Nanobody recognition of ribosomal protein uS4

Target, small ribosomal subunit protein uS4 from the Parcubacteria group: MKIGPKYKIARRLKAPIFEKTQTQKYSLREERKNKKRSFNKPKTDFGTQLNEKQKARMFYCVTEKQFAKYVNQALSKKTSSPTINLLKSLEHRLDNVVWRAGILPTHLAARQAVAHGHFLVNGKKVYVPSFSVKGGDKITVRQGSQGSKMFSELENKIIETKSPDWISWDTKTKELSVKDSSFIEKSDLLFDLGQVIEYYQR

Starting nanobody, numbered sequentially along the chain: QVQLQESGGGLVQAGGSLRLSCAASGSIFSDNVMGWYRQAPGKEREFVAAITSVDITFYADSVKGRFTISRDNAKNTVYLQMNSLKPEDTAVYYCAVIDEDGNEWLYWGQGTQVTVSS

Computed backbone of the complex, before any changes:
């Protein structure tokens, strides 16, 4: 997936959806620029829903085709709300899990590292970035890869990262552990999943 | 660079119909949101209709039930079928493209005039 100028995209969507837009320098720069703009007029339902969908999709670096599949799956499940189902599908991606753990600095780097076979799930190589990680799964870096520059300072990077509570590192076994998906909750999202669902329900 | 060419505008009596077409040049049409906007004299450009790469459609409330958007990916063309036209539909109609996978934002055509006489 090719992504255009990330600062321009984040500014237009008015959300710091890329890693380099989550710095203090960027935040201060955007506050200064926003003081010079008129405040927002109401947008159409189309414009609002498109923006929220783009924020979510670009945050996870998922193609529109795959994102639409997650939304359709979320809508077909009758046991939970579609917004919760969609969030779980996105958060459980192997590339997202290794990114949230701090192993790779960007979603794109995490996706590439999974595709190149650097990770094991429960002792087996997984080459699919969209692999759905489940509660109880153990994720490790393959032994032959641990000497590479990509994984230098691995344990320090993981310890220094403030990961969500449902992802933990075990220093004895050298494994990422994933808890049951019931621990994934909506909080402080950069995007409104309700508006995302409505985009696809038209 | 995407180039958009609208056609099908003209003069029509109230209650009549027109079909607008917009041909897109380039190979990215099938992955894009295609849309129609309009601008009446002295007014801001406003949303009319959109169709996604997976054929989900959106309509402004003012045109819902009267207008139908469709696309033909083989011809790289989007259509706007406008029925039961009213004098307030008089505007320049612009085709627009949003590249969902390339993250490039709206491209605009030159516009086509639609005039609905009472």
């Amino acid at each position: 997936m090719k992504i255009g100028p990330k600062y321009k995209i984040a500014r237009r969507l008015k959300a710091p959806i890329f890693e380099k837009t989550q710095t203090q320098k960027y935040s201060l720069r955007e506050e200064r620029k926003n003081k010079k703009r008129s405040f927002n007029k109401p947008k159409t339902d189309f414009g609002t829903q498109l923006n929220e969908k783009q924020k979510a999709r670009m945050f996870y670096c998922v193609t529109e085709k795959q994102f639409a599949k997650y939304v359709n799956q979320a809508l077909s499940k009758k046991t939970s709300s579609p917004t919760i189902n969609l969030l779980k599908s996105l958060e459980h991606r192997l590339d997202n899990v290794v990114w949230r753990a701090g192993i790779l600095p960007t979603h794109l780097a995490a996706r590439q590292a999974v595709a190149h076979g650097h990770f094991l799930v429960n002792g087996k190589k997984v080459y699919v970035p969209s692999f759905s990680v489940k509660g109880g799964d153990k994720i490790t870096v393959r032994q032959g890869s641990q000497g590479s520059k990509m994984f230098s300072e691995l344990e320090n990077k993981i310890i220094e990262t403030k990961s969500p509570d449902w992802i933990s590192w075990d220093t004895k076994t050298k494994e990422l552990s994933v808890k049951d998906s019931s621990f994934i909750e909506k909080s402080d999202l950069l995007f409104d999943l309700g508006q995302v669902i409505e985009y696809y329900q038209r | 660079q995407v180039q958009l060419q609208e056609s099908g505008g003209g003069l029509v009596q109230a209650g009549g119909s027109l079909r607008l077409s917009c041909a897109a040049s380039g190979s990215i049409f099938s992955d894009n949101v295609m849309g129609w906007y309009r601008q009446a004299p002295g007014k801001e450009r406003e949303f009319v209709a959109a169709i996604t790469s997976v054929d989900i459609t959106f309509y402004a409330d003012s045109v819902k039930g009267r207008f139908t958007i469709s696309r033909d990916n083989a011809k790289n063309t989007v259509y706007l079928q406008m029925n039961s036209l009213k004098p307030e539909d008089t505007a320049v109609y612009y085709c627009a493209v949003i590249d969902e996978d390339g993250n490039e934002w709206l491209y605009w055509g030159q516009g086509t005039q639609v005039t609905v006489s009472s």

All structures and outcomes are computed rather than measured, with each substitution judged by how a prediction model rates the interface.

1. The double mutant T57W/E100W is strongly disfavored by the calculation. In the incumbent, here the starting nanobody, E100 of CDR3 forms a salt bridge with target K53 and hydrogen bonds with target R57 and Y199, while T57 of CDR2 only grazes target R202. The mutant has no reliably predicted binding mode. Losing the charge is a plausible cause, but either bulky tryptophan could contribute.

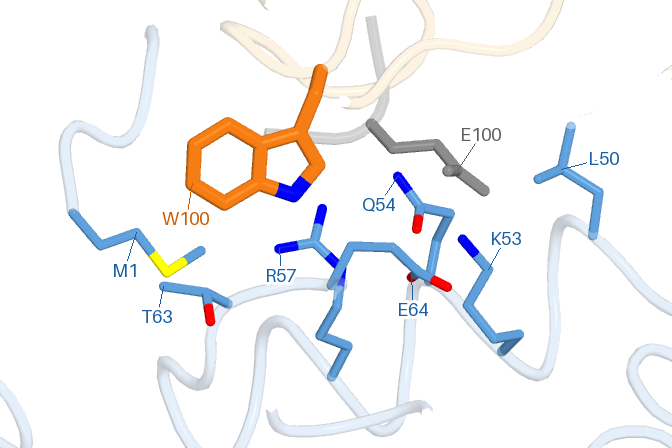
E100W laid onto the earlier pose near target K53, R57 and E64, with the old side chain gray, the new one orange and target residues blue. In every panel, a dashed line is a polar contact in that particular model; the discussion ignores those that don't recur across predictions.

2. The calculation also strongly disfavors A50G with T57R. Binder A50, in CDR2, rests against target F46, and glycine removes its methyl group. The new arginine brings positive charge to a position near target R202. Either change could explain why no convincing complex emerges.

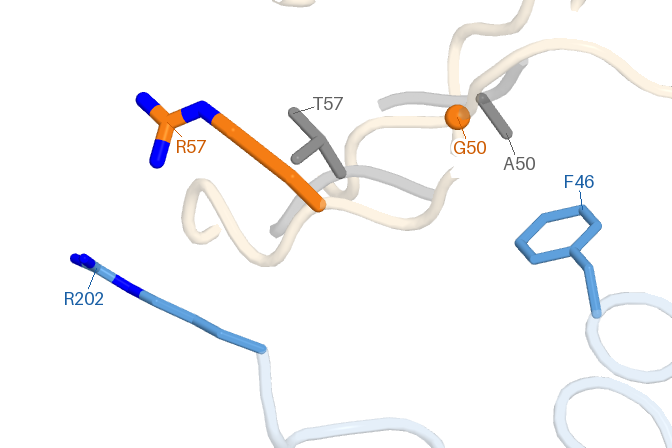
T57R and A50G with target F46 and R202.

3. Combining V33A and A50T is heavily disfavored. Binder V33, in CDR1, and A50 both touch target F46. One substitution withdraws nonpolar surface and the other adds a branched, polar group, so both may spoil the fit around the ring. The mutant's placement is uncertain.

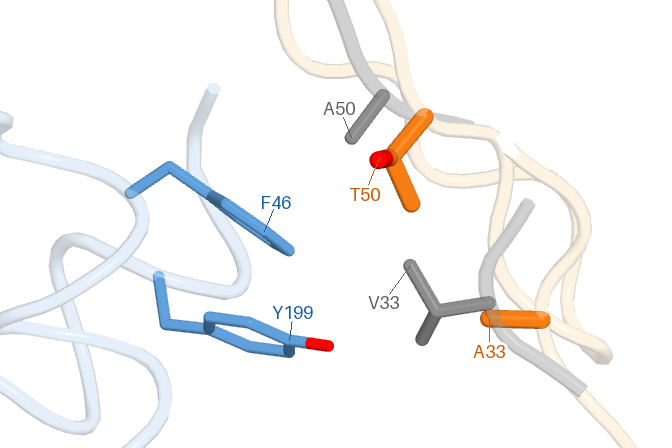
A50T and V33A with target F46 and Y199.

4. A50F together with D101S is disfavored by a wide margin. Phenylalanine demands far more room beside target F46 than alanine does. In CDR3, D101 makes a salt bridge with target R57 and a hydrogen bond to the backbone of target E64, and serine cannot supply that charge. With no dependable pose, crowding and lost electrostatics remain equally possible.

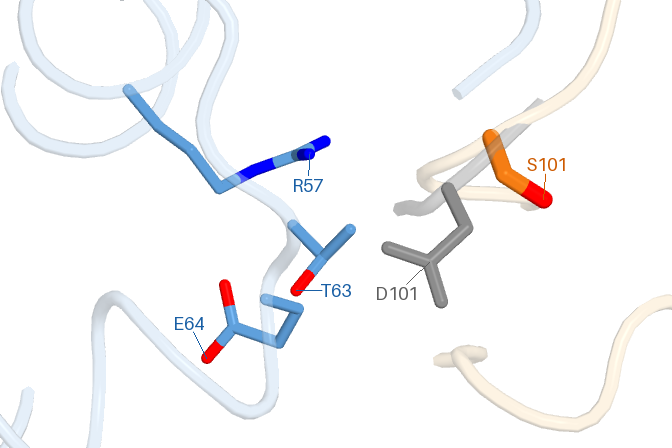
D101S laid onto the earlier pose near target R57, T63 and E64.

5. The single substitution F58L is strongly disfavored. Binder F58, in CDR2, lies against target F46, Y199 and R202, whose flat side chains suit an aromatic partner. Leucine keeps the hydrophobicity, yet the model no longer settles on a complex, suggesting that the ring's size or shape matters.

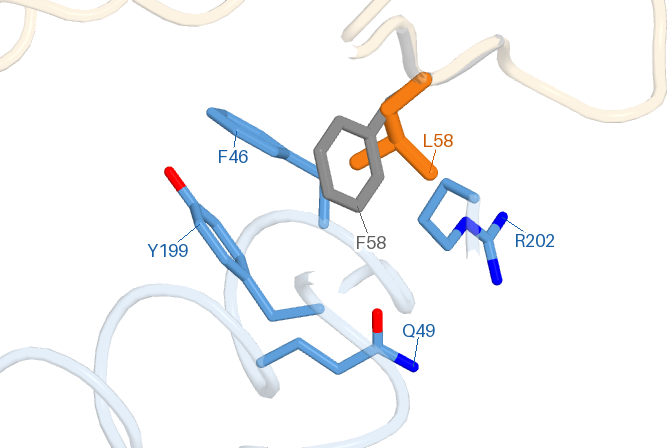
F58L laid onto the earlier pose near target F46, Y199 and R202.

6. The calculation weighs heavily against S53K with I98E. Binder S53, in CDR2, merely brushes target E64, whereas I98, in CDR3, contacts target F46 and L50. A carboxylate would be costly to bury on that nonpolar patch, although the lysine may share responsibility. No trustworthy pose is found.

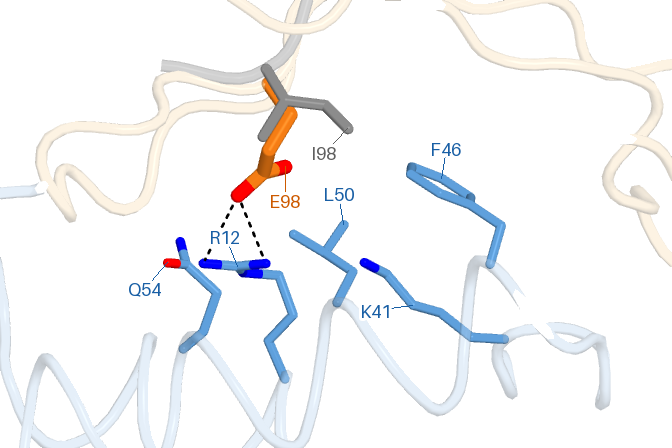
I98E with target F46, L50 and Q54.

7. The F58I/G102V mutant is sharply disfavored. Isoleucine removes the ring that meets target F46, Y199 and R202, and the docking becomes indeterminate. Binder G102 has no persistent target contact, but valine could restrict the CDR3 backbone, so the two effects cannot be separated.

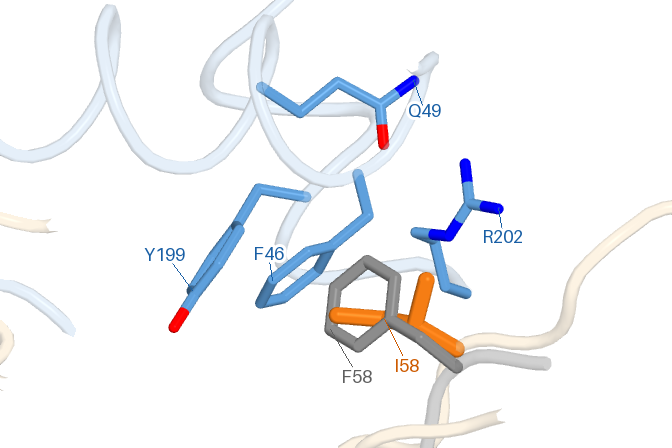
F58I with target F46, Y199 and R202.

8. Pairing V33A with A50G is strongly disfavored. Both substitutions shorten binder side chains that touch target F46, and the prediction yields no clear arrangement. Together they probably leave the ring too loosely enclosed.

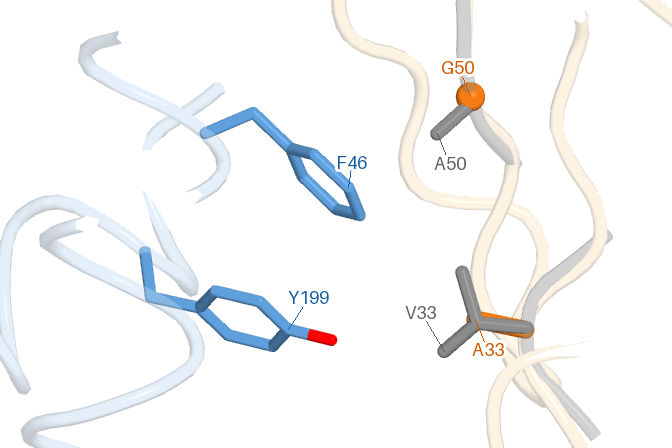
V33A and A50G laid onto the earlier pose near target F46 and Y199.

9. A50P alone is heavily disfavored. The alanine contact with target F46 gives way to an unresolved complex. Proline alters the side chain's shape and removes a backbone hydrogen-bond donor, which may distort the binder's strand. This position appears to have little tolerance, though only proline is tested there in isolation.

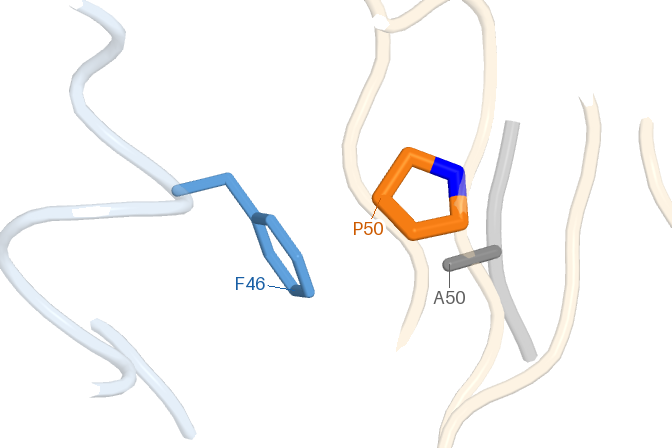
A50P with target F46.

10. The calculation strongly disfavors F58M. Methionine is long and adaptable, but it yields no credible pose in place of the packing against target F46, Y199 and R202. Like leucine and isoleucine, it lacks a broad aromatic face, the likely requirement here.

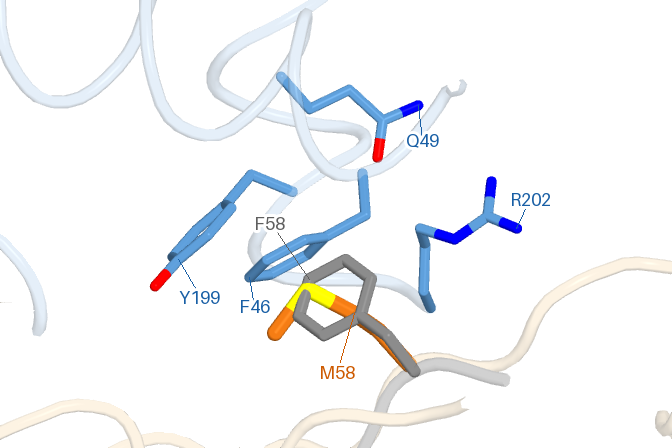
F58M with target F46, Y199 and R202.

11. I56L is favored by the calculation, and this mutant becomes the incumbent. The CDR2 residue touches target Y200 and R202 both before and after, so the contacts do not explain the gain. Moving the branch point away from the backbone may simply allow a more comfortable fit.

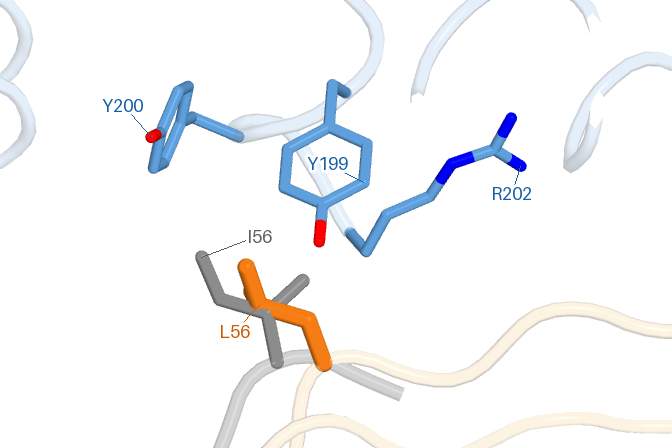
I56L with target Y199, Y200 and R202.

12. F58L, now on the L56 background, is strongly disfavored. Replacing the ring that lies against target F46, Y199 and R202 again leaves the complex undefined. The improvement nearby does not make the phenylalanine dispensable.

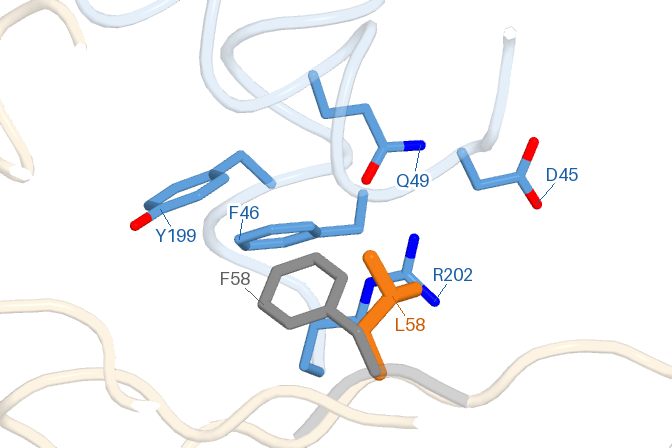
F58L laid onto the earlier pose near target F46, Y199 and R202.

13. The calculation favors V33I with N103V, and both are carried forward. Binder I33 keeps the contact with target F46 and also reaches target L50. In CDR3, N103 only skims target G4 and R12, whereas V103 rests on target P5 and makes a backbone hydrogen bond with target K8. The nanobody shifts, and its D31 loses contact with target E64. Added nonpolar packing may account for the gain, but neither substitution can be credited alone.

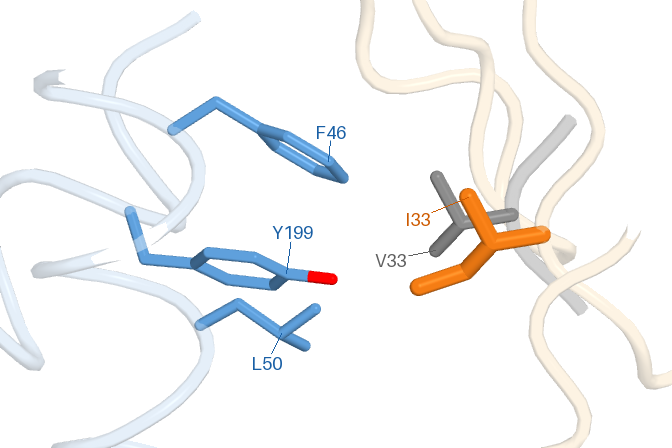
V33I with target F46, L50 and Y199.

14. T52L is disfavored by a large margin. In the incumbent, this CDR2 threonine makes only glancing contact with target Y199, yet leucine leaves no well-defined complex. So light a contact explains little, and the position may need a small side chain or a hydroxyl to support the loop.

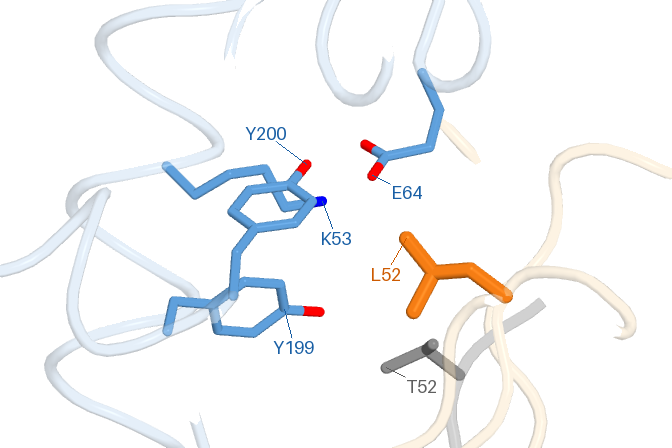
T52L with target K53, E64 and Y199.

15. V54L combined with L106T is favored, giving a new incumbent. Binder V54, in CDR2, has no lasting target contact, but the longer leucine reaches target E64, presumably along its methylene groups. CDR3 position 106 has no stable contact in either form. As the pose moves, binder E100 regains its packing on target E64 and its backbone hydrogen bond with target R57, and binder G102 gains a backbone hydrogen bond with target Q54. Binder I33 leaves target F46 and L50, and binder I98 leaves F46. The gain belongs to the pair and may reflect this rearrangement.

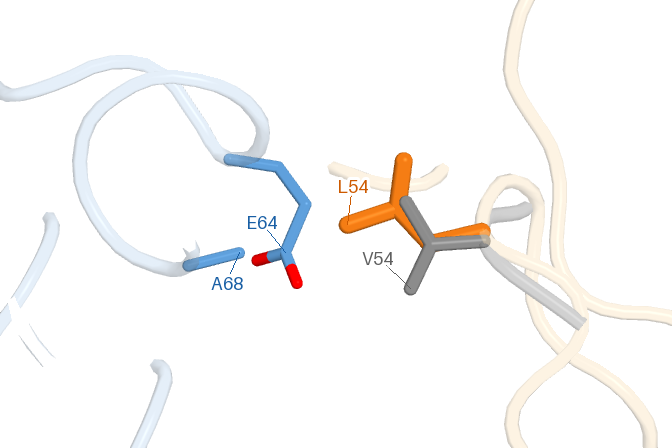
V54L with target E64 and A68.

16. The L54N/L56F mutant is strongly disfavored, and the incumbent stands. Binder N54 loses the contact with target E64. Binder F56 retains target Y200 and R202 but not Y199, which L56 also touches in the incumbent. Binder I33 returns to target F46 and L50, while binder E100 loses its salt bridge with target K53. The losses appear to outweigh the recovered packing, though either substitution could be responsible.

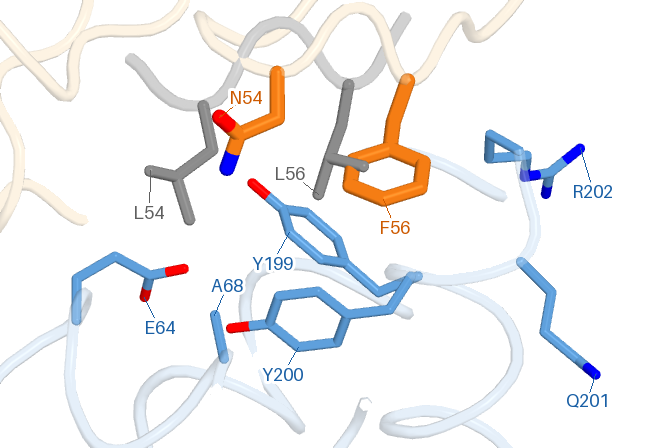
L56F and L54N with target E64, Y199, Y200 and R202.

The best design carries V33I, V54L, I56L, N103V and L106T. It is strongly favored over the starting nanobody, and its interface is predicted with confidence.

Final sequence: QVQLQESGGGLVQAGGSLRLSCAASGSIFSDNIMGWYRQAPGKEREFVAAITSLDLTFYADSVKGRFTISRDNAKNTVYLQMNSLKPEDTAVYYCAVIDEDGVEWTYWGQGTQVTVSS

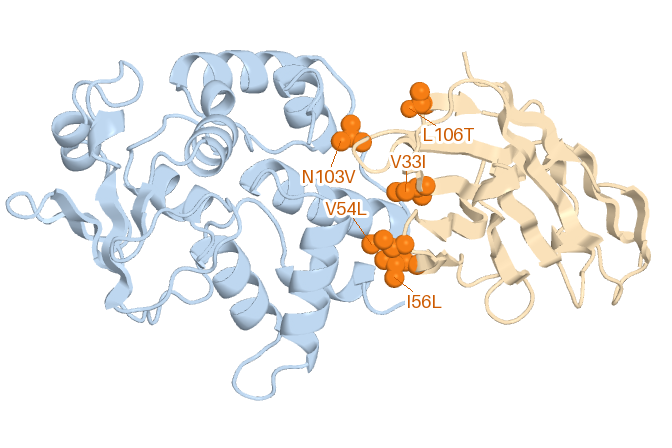
The final complex, with the target pale blue, the binder pale orange and side chains that differ from the start as orange spheres.

The predictions favor a close nonpolar fit around target F46, supplied by binder F47, A50, F58 and W105. The clearest preferences are for an aromatic ring at binder position 58 and for leucine over isoleucine at 56, both beside target Y199 and R202. Aliphatic side chains also appear suitable at binder 54, against target E64, and at 103, which finally lies against target I9, R12, L13 and M58.

Acidic binder residues meet the target's positive charges: E100 pairs with K53, D101 with R57, E104 with R12 and framework E44 with K43. Backbone hydrogen bonds from binder E100 and G102 to target Q54 add to this network, although none of these polar contacts is tested alone.

The calculation argues against aliphatic replacements for binder F58, proline at 50 and leucine at 52. On the weaker evidence of double mutants, it also favors keeping A50, avoiding alanine at 33 or a charge at 98, and preserving the carboxylates at 100 and 101.